Nanobody substitutions against an archaeal aldehyde ferredoxin oxidoreductase C-terminal domain-containing protein

Target sequence: MTRDYRDIGSGKVLSINISGNEFLGKITLGLWDKLGFAPKTEEDCKIVGRICRNYLKYQEWQEYSSFKYFQEKCGLEKLSKYDIEWLEEVADFFENAKGIDPDY

Starting nanobody, numbered sequentially rather than by antibody convention: EVQLVESGGGLVQPGGSLRLSCAASGFPIYRATMSWVRQAPGKGLEWIGRILTAGRVRYNPSLKSLVTISRDNSKNTLYLQMNSLRAEDTATYYCAKSDSGFGGDSDSDYDADYWGQGTTVTVSS

Backbone model:
């Protein structure tokens, strides 16, 4: 099920599908799930956003063979162009969020 | 049923401005990646840009200074503002819907699930 997230600071809404929620659970090593799929505070939002941003840096930094080896050691996935754009939006959203509206 | 209906096209003089609209139905516009694409007569498709669910916009670098993509979620409508129009901006302009989120297997700016019928802009020189 797609989940909508409203930033209490800007009022912007981000929609994340089921696969995106599962991916966030994976790259945050379960922190996403512990936060109930909704970081409540500005601090938690920034942590999630930073993790997303760091994952993007791995995508940009790597030659193909180096990235493939890194995937095997660390379980990182190579993302498509659209998945990278998606994760960039997710990172921007949470890096700038003041918290997520629990009632939305 | 997903439907996309573009409007606002017409004849405009060089140097003029025009705002195109794309009225969406069958889904909340903020749950999709929405795109604008154009096709000049006798030419191929040219991607203009797209707006993601939280409002982040990606533009074709060659058009970035000339266009602004926005939306109004309460009206479920996507907009394309074009300024300083030139004869080469004469084209049919399409809006397009892609499912948003992780897990798509596309690297193409032109890979969309639904397309509108298009609206024609003519810039007379």
């Amino acid at each position: 099920m797609t989940r909508d997230y409203r930033d209490i600071g800007s009022g912007k809404v981000l929609s994340i599908n089921i696969s995106g929620n599962e991916f966030l659970g994976k790259i945050t090593l379960g922190l996403w799930d512990k936060l109930g799929f909704a970081p409540k505070t500005e601090e938690d939002c920034k942590i999630v956003g930073r993790i997303c941003r760091n994952y993007l840096k791995y995508q940009e930094w790597q030659e193909y063979s180096s990235f493939k080896y890194f995937q095997e050691k660390c379980g990182l996935e190579k993302l498509s162009k659209y998945d990278i754009e998606w994760l960039e939006e997710v990172a921007d959203f949470f890096e700038n969020a003041k918290g997520i509206d629990p009632d939305y | 049923e997903v439907q996309l209906v573009e409007s606002g096209g017409g004849l405009v003089q060089p140097g003029g401005s025009l705002r195109l609209s794309c009225a969406a139905s069958g889904f909340p516009i903020y749950r999709a990646t929405m795109s604008w694409v154009r096709q000049a007569p006798g030419k191929g498709l040219e991607w203009i840009g797209r707006i993601l669910t939280a409002g982040r916009v990606r533009y074709n670098p060659s058009l970035k200074s000339l266009v602004t993509i926005s939306r109004d979620n309460s009206k479920n409508t996507l907009y394309l503002q074009m300024n300083s129009l030139r004869a080469e901006d004469t084209a049919t302009y399409y809006c397009a819907k892609s499912d948003s989120g992780f897990g798509g297997d596309s690297d193409s700016d032109y890979d969309a699930d639904y397309w509108g019928q298009g609206t024609t802009v003519t810039v007379s020189s």

All structures and binding outcomes here are computed predictions, not measurements.

Binder Ala54 touches target Leu14 and Glu89, and binder Ser108 hydrogen-bonds through its backbone to target Tyr82. Does A54H+S108H favour binding or disfavour it?

Result: It is predicted to disfavour it strongly. No reliable complex emerges. Histidine may crowd position 54, but either substitution could be responsible.

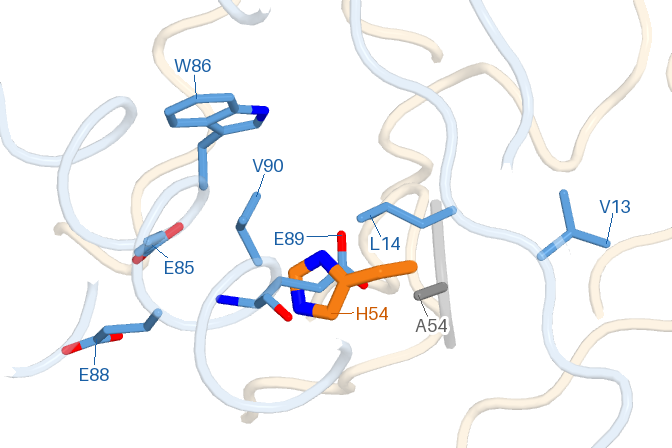
A54H overlaid on the reference pose near target Leu14 and Glu89, with the old side chain gray, the new orange and target residues blue. The close-ups each come from a single predicted structure, whose polar contacts are dashed; the text goes by what most predictions agree on, which may be fewer bonds.

Binder Arg56 forms salt bridges with target Glu88 and Asp92. Is the R56M variant at least as good as the reference, the best design so far?

Result: Yes, it is predicted to be far better, and becomes the reference. Methionine lies against target Glu88, Glu89 and Asp92, keeping a backbone hydrogen bond to Glu89. This acidic helix may reward packing along its side-chain carbons more than exposed charge pairs.

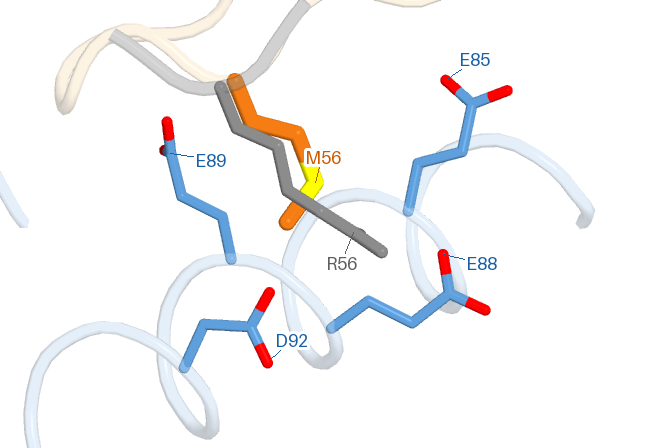
R56M beside target Glu88, Glu89 and Asp92.

Binder Thr53 hydrogen-bonds to target Ser15 and, like binder Gly55, to target Glu89. Binder Phe102 nestles among target Phe23, Leu79 and Trp86. Were the binder to carry T53E+G55S+F102A, how would it fare?

Result: Likely far worse than the reference, with no dependable pose. Lost hydrophobic packing and repulsion from target Glu89 are both plausible causes.

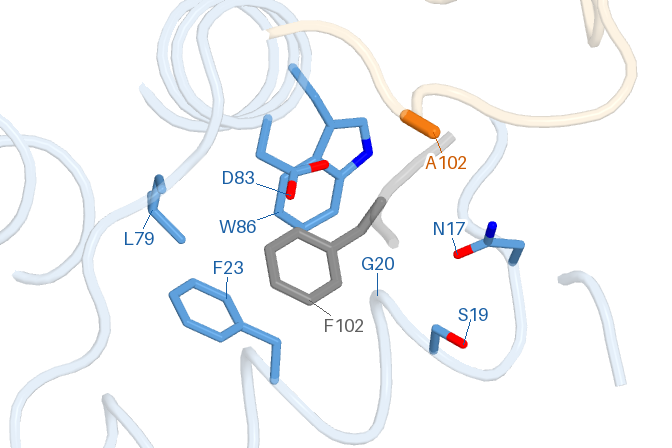
F102A overlaid on the reference pose near target Phe23, Leu79 and Trp86.

Binder Arg31, in CDR1, forms a salt bridge with target Asp4. What is the expected outcome of R31A?

Result: Probably diminished binding. Alanine only grazes target Ser15, and binder Tyr30 stops packing against target Asp4. The salt bridge may steady this edge of the interface.

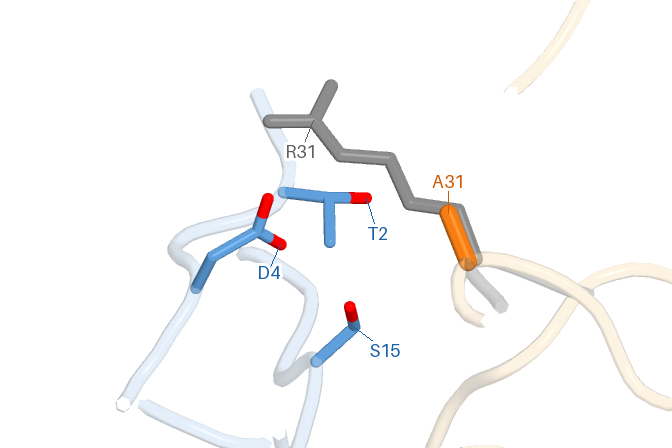
R31A near target Thr2, Asp4 and Ser15.

Binder Phe102 fills the target's hydrophobic patch, while binder Ser106 brushes target Tyr82. Does F102N+S106T help binding or hinder it?

Result: Neither, the prediction suggests, so the reference stays. Asn102 retains only target Trp86, while binder Thr106 and Asp109 gain packing on target Tyr82. These gains might compensate, but the contacts do not fully explain why losing the ring is tolerated.

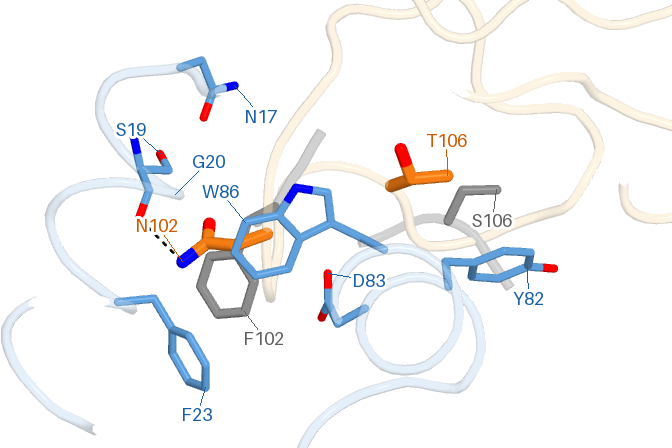
F102N+S106T near target Phe23, Tyr82 and Trp86.

In CDR3, binder Ser100 now lacks a stable partner, and Gly104 lightly touches target Ser80 and Asp83. Does S100G+G104L at least match the reference?

Result: Yes, it is predicted to surpass it and is carried forward. Leu104 rests on target Tyr82 and makes backbone hydrogen bonds to Ser80 and Asp83. Binder Gly100 skims target Ser15 and Trp86. Either added packing or a more flexible loop could help.

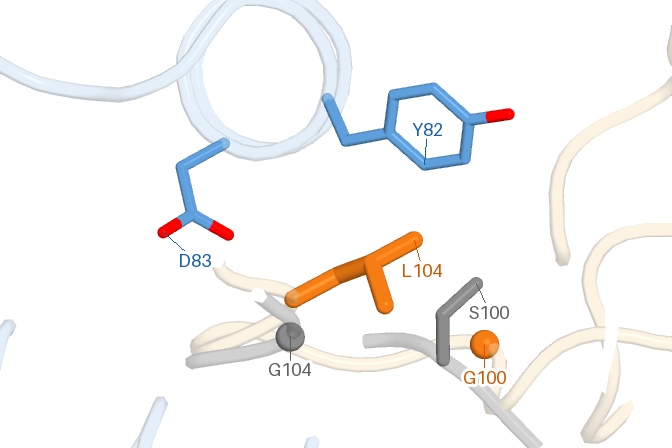
S100G+G104L near target Tyr82 and Asp83.

Binder Gly103 hydrogen-bonds to target Asp83, and binder Ser106 sits loosely by target Ser80, Lys81 and Tyr82. How would a binder carrying G103R+S106T fare?

Result: Likely better than the reference, which it replaces. Arg103 keeps the backbone bond and packs against target Tyr82, while the backbone of binder Thr106 bonds to target Ser80. Binder Thr33 and Leu52 also engage that tyrosine. Enclosing its ring may outweigh the contacts lost elsewhere.

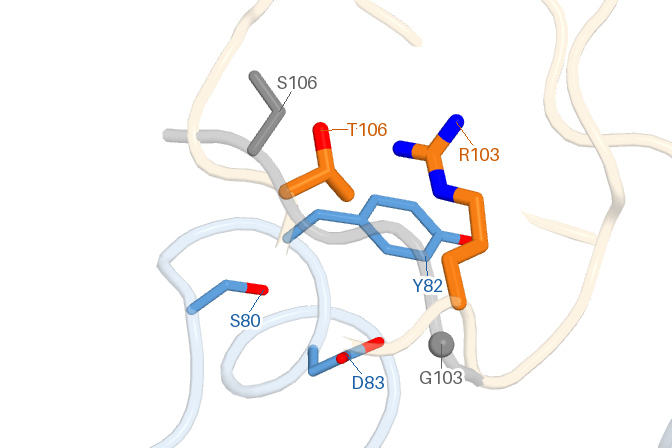
G103R+S106T beside target Ser80, Tyr82 and Asp83.

Binder Leu104 and Thr106 make backbone hydrogen bonds to target Asp83 and Ser80 respectively, while binder Asp105 has no lasting contact. What is the expected outcome of L104G+D105G+T106S?

Result: Probably improved binding, and this becomes the reference. Gly104 keeps its bond, Ser106 disengages, and Gly105 grazes target Ser80 and Asp83. Binder Phe102 gains a backbone bond to target Ser19. Removing a negative charge near target Asp83 may help, though no substitution is isolated.

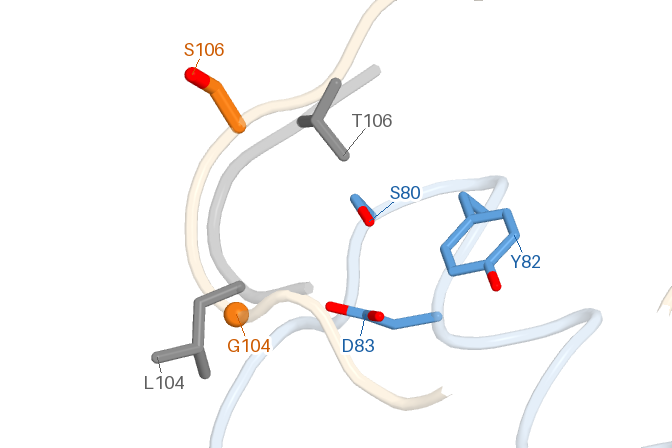
L104G+T106S near target Ser80, Tyr82 and Asp83.

Binder Ala54 lies against target Leu14 and Glu89, and binder Gly100 now hydrogen-bonds to target Asn17. Does A54W+G100L favour binding or disfavour it?

Result: It strongly disfavours predicted binding, leaving no trustworthy pose. One or both sites probably lack room for a bulky side chain.

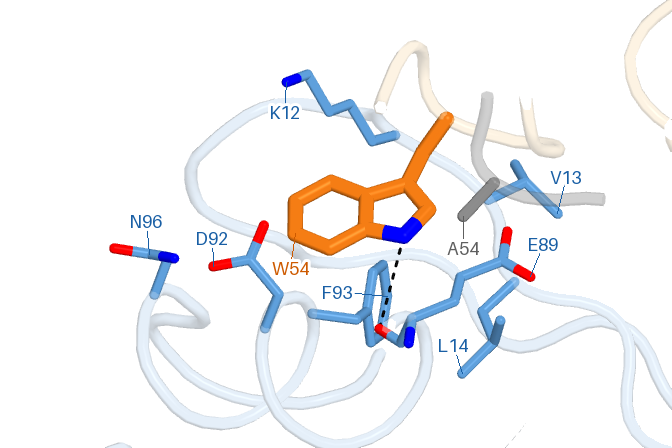
A54W near target Leu14, Glu89 and Phe93.

Binder Met56 covers target Glu85, Glu88 and Glu89, while binder Gly100 and Arg103 contact target Asn17 and Tyr82 respectively. Does M56R+G100S+R103G clear the bar set by the reference?

Result: No, it is predicted to fall far short. Arg56 regains its salt bridges, but Ser100 loses the bond to target Asn17, and binder Gly103 and Leu52 no longer pack against target Tyr82. The restored charge pairs apparently cannot compensate.

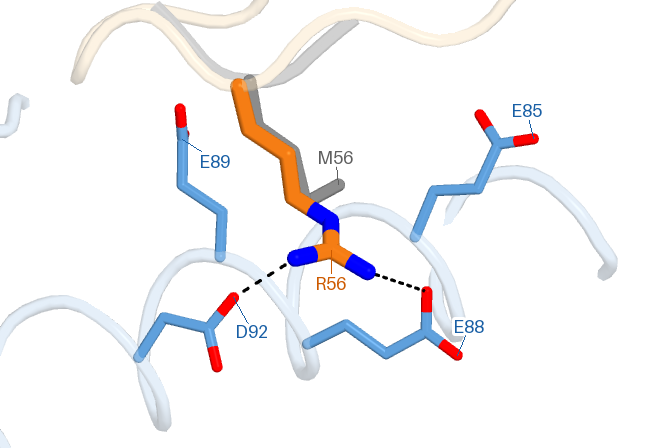
M56R beside target Glu85, Glu88 and Asp92.

Binder Gly100 bonds through its backbone to target Asn17. Were the binder to carry G100S alone, how would it fare?

Result: Likely worse than the reference. Serine makes only glancing contacts, and binder Phe102 loses its backbone bond to target Ser19. Glycine itself therefore matters here, perhaps by permitting a loop shape that aligns both bonds.

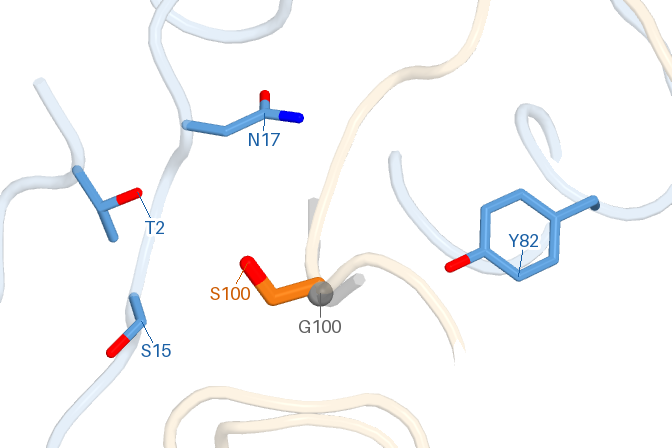
G100S near target Ser15, Asn17 and Tyr82.

Binder Gly101 makes a backbone hydrogen bond to target Tyr82. What outcome is expected from G101L?

Result: Probably greatly diminished binding. Leucine loses that bond and merely brushes target Asn17, Tyr82 and Asp83, while binder Leu52 separates from target Tyr82 and Trp86. The added bulk seems to disturb the neighbouring loop too.

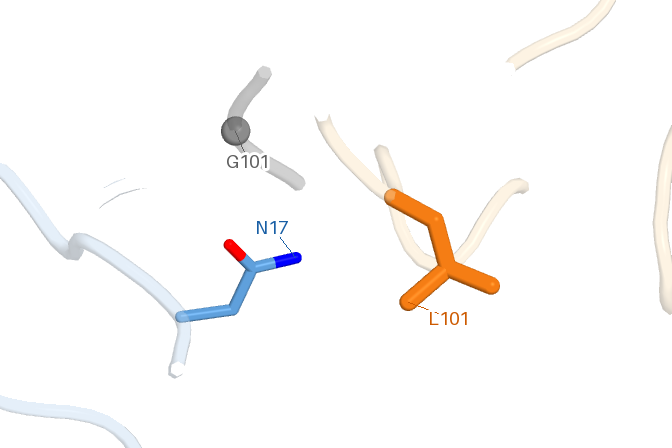
G101L near target Asn17, with the earlier binder overlaid on the variant's pose.

Binder Gly101 and Asp107 both contact target Tyr82, and the aspartate hydrogen-bonds to target Ser80 and Lys81. Does G101Y+D107E help binding or hinder it?

Result: It is predicted to hinder it. Both new residues make only faint contacts, and binder Thr33 and Leu52 lose hold of target Tyr82. This fits a need for glycine at 101, although the longer glutamate may contribute.

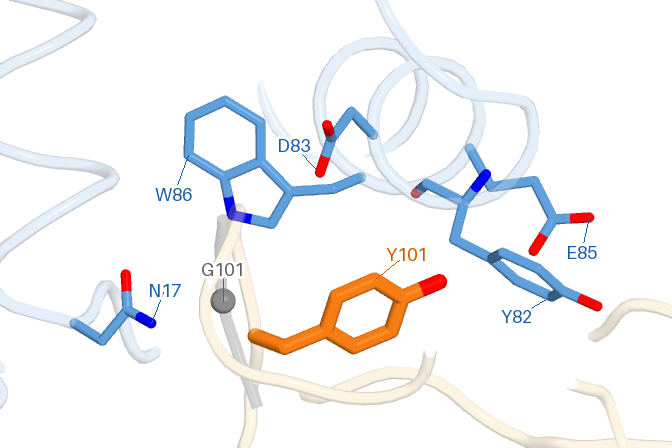
G101Y near target Asn17, Tyr82 and Trp86.

Binder Met56 rests on target Glu85, Glu88 and Glu89. Is the M56K variant at least as good as the reference?

Result: No, its predicted binding is far poorer. Lysine forms a salt bridge with target Asp92 but loses the packing on Glu85. As with arginine, charge pairing may not repay the cost of stripping water from a charged group.

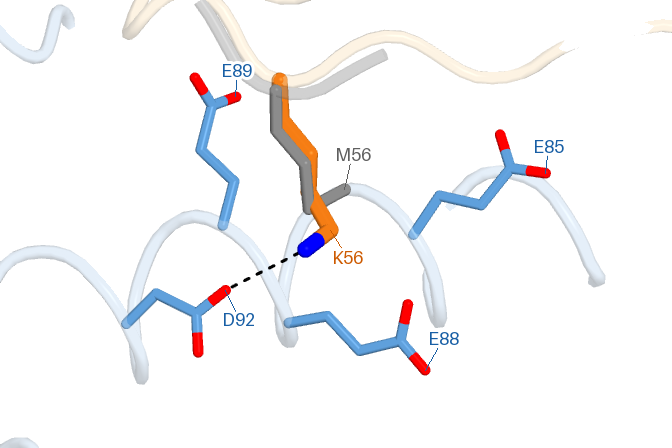
M56K beside target Glu85, Glu89 and Asp92.

Binder Arg58 leans on target Glu85 and forms a salt bridge with Glu88. How would a binder carrying R58K fare?

Result: Likely on par with the reference, which stays. Lysine preserves both interactions, suggesting that either cation serves, although binder Leu52 loses its packing on target Tyr82.

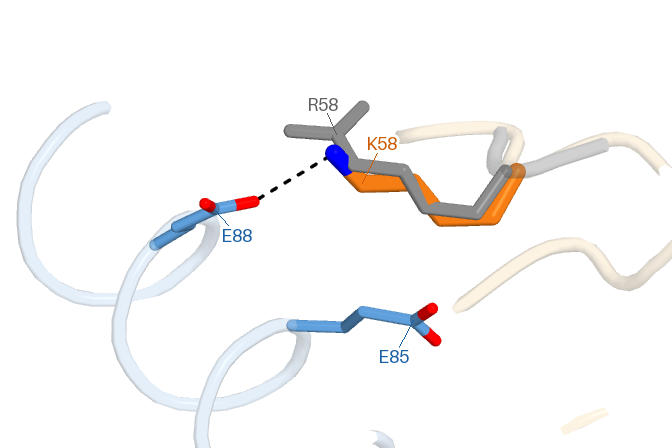
R58K beside target Glu85 and Glu88.

Binder Arg58 again starts in contact with target Glu85 and Glu88. What is the expected outcome of R58Y?

Result: Probably unchanged binding, so arginine is retained. Tyrosine packs against target Glu85 and hydrogen-bonds to its backbone and to Glu88. Neutral polar contacts apparently can replace this salt bridge.

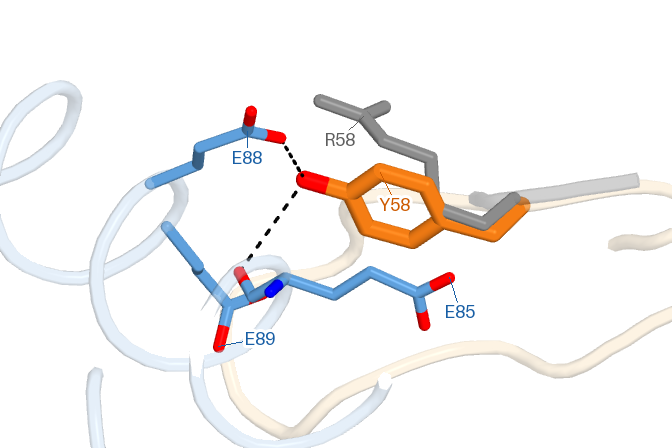
R58Y beside target Glu85, Glu88 and Glu89.

Binder Ala54 touches target Leu14 and Glu89, while binder Phe102 fills the hydrophobic patch and makes backbone bonds to target Asn17 and Ser19. Does A54S+F102I favour binding or disfavour it?

Result: It is predicted to disfavour it strongly. Serine adds a hydrogen bond to target Glu89 but leaves Leu14. Isoleucine loses both backbone bonds and no longer reaches target Leu79. A poorer fit at either site could explain the drop.

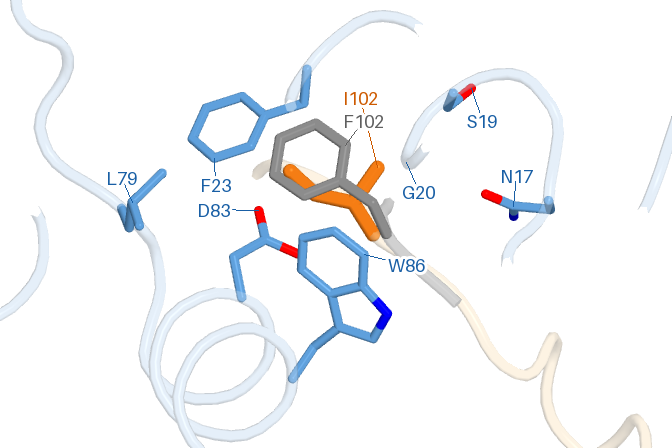
F102I near target Phe23, Leu79 and Trp86.

The best design overall carries R56M+S100G+G103R+D105G and is predicted to bind far better than the start, with a confidently modelled interface: EVQLVESGGGLVQPGGSLRLSCAASGFPIYRATMSWVRQAPGKGLEWIGRILTAGMVRYNPSLKSLVTISRDNSKNTLYLQMNSLRAEDTATYYCAKSDGGFRGGSDSDYDADYWGQGTTVTVSS

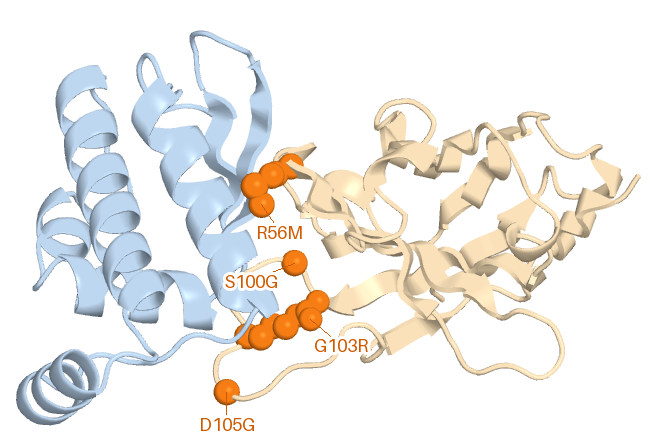
The final complex, target pale blue and binder pale orange, with side chains that differ from the start as orange spheres.

The predictions favour a binder that meets the target's acidic helix with packing and backbone hydrogen bonds from positions 52 to 56. They prefer methionine to arginine or lysine at 56, while 58 accepts arginine, lysine or tyrosine. Positive charge does appear useful at binder Arg31, opposite target Asp4.

In CDR3, they favour glycine at 100 and 101, Arg103 against target Tyr82, and glycines at binder positions 104 and 105, though the evidence for 103 to 105 comes from combined substitutions. Binder Ala54 and Phe102 are the safest choices for target Leu14 and the patch around Phe23, Leu79 and Trp86, although neither is changed alone and one Asn102 variant holds level. The changes to avoid are a cation at 56, bulk at 101 and probably 54, and even serine at 100.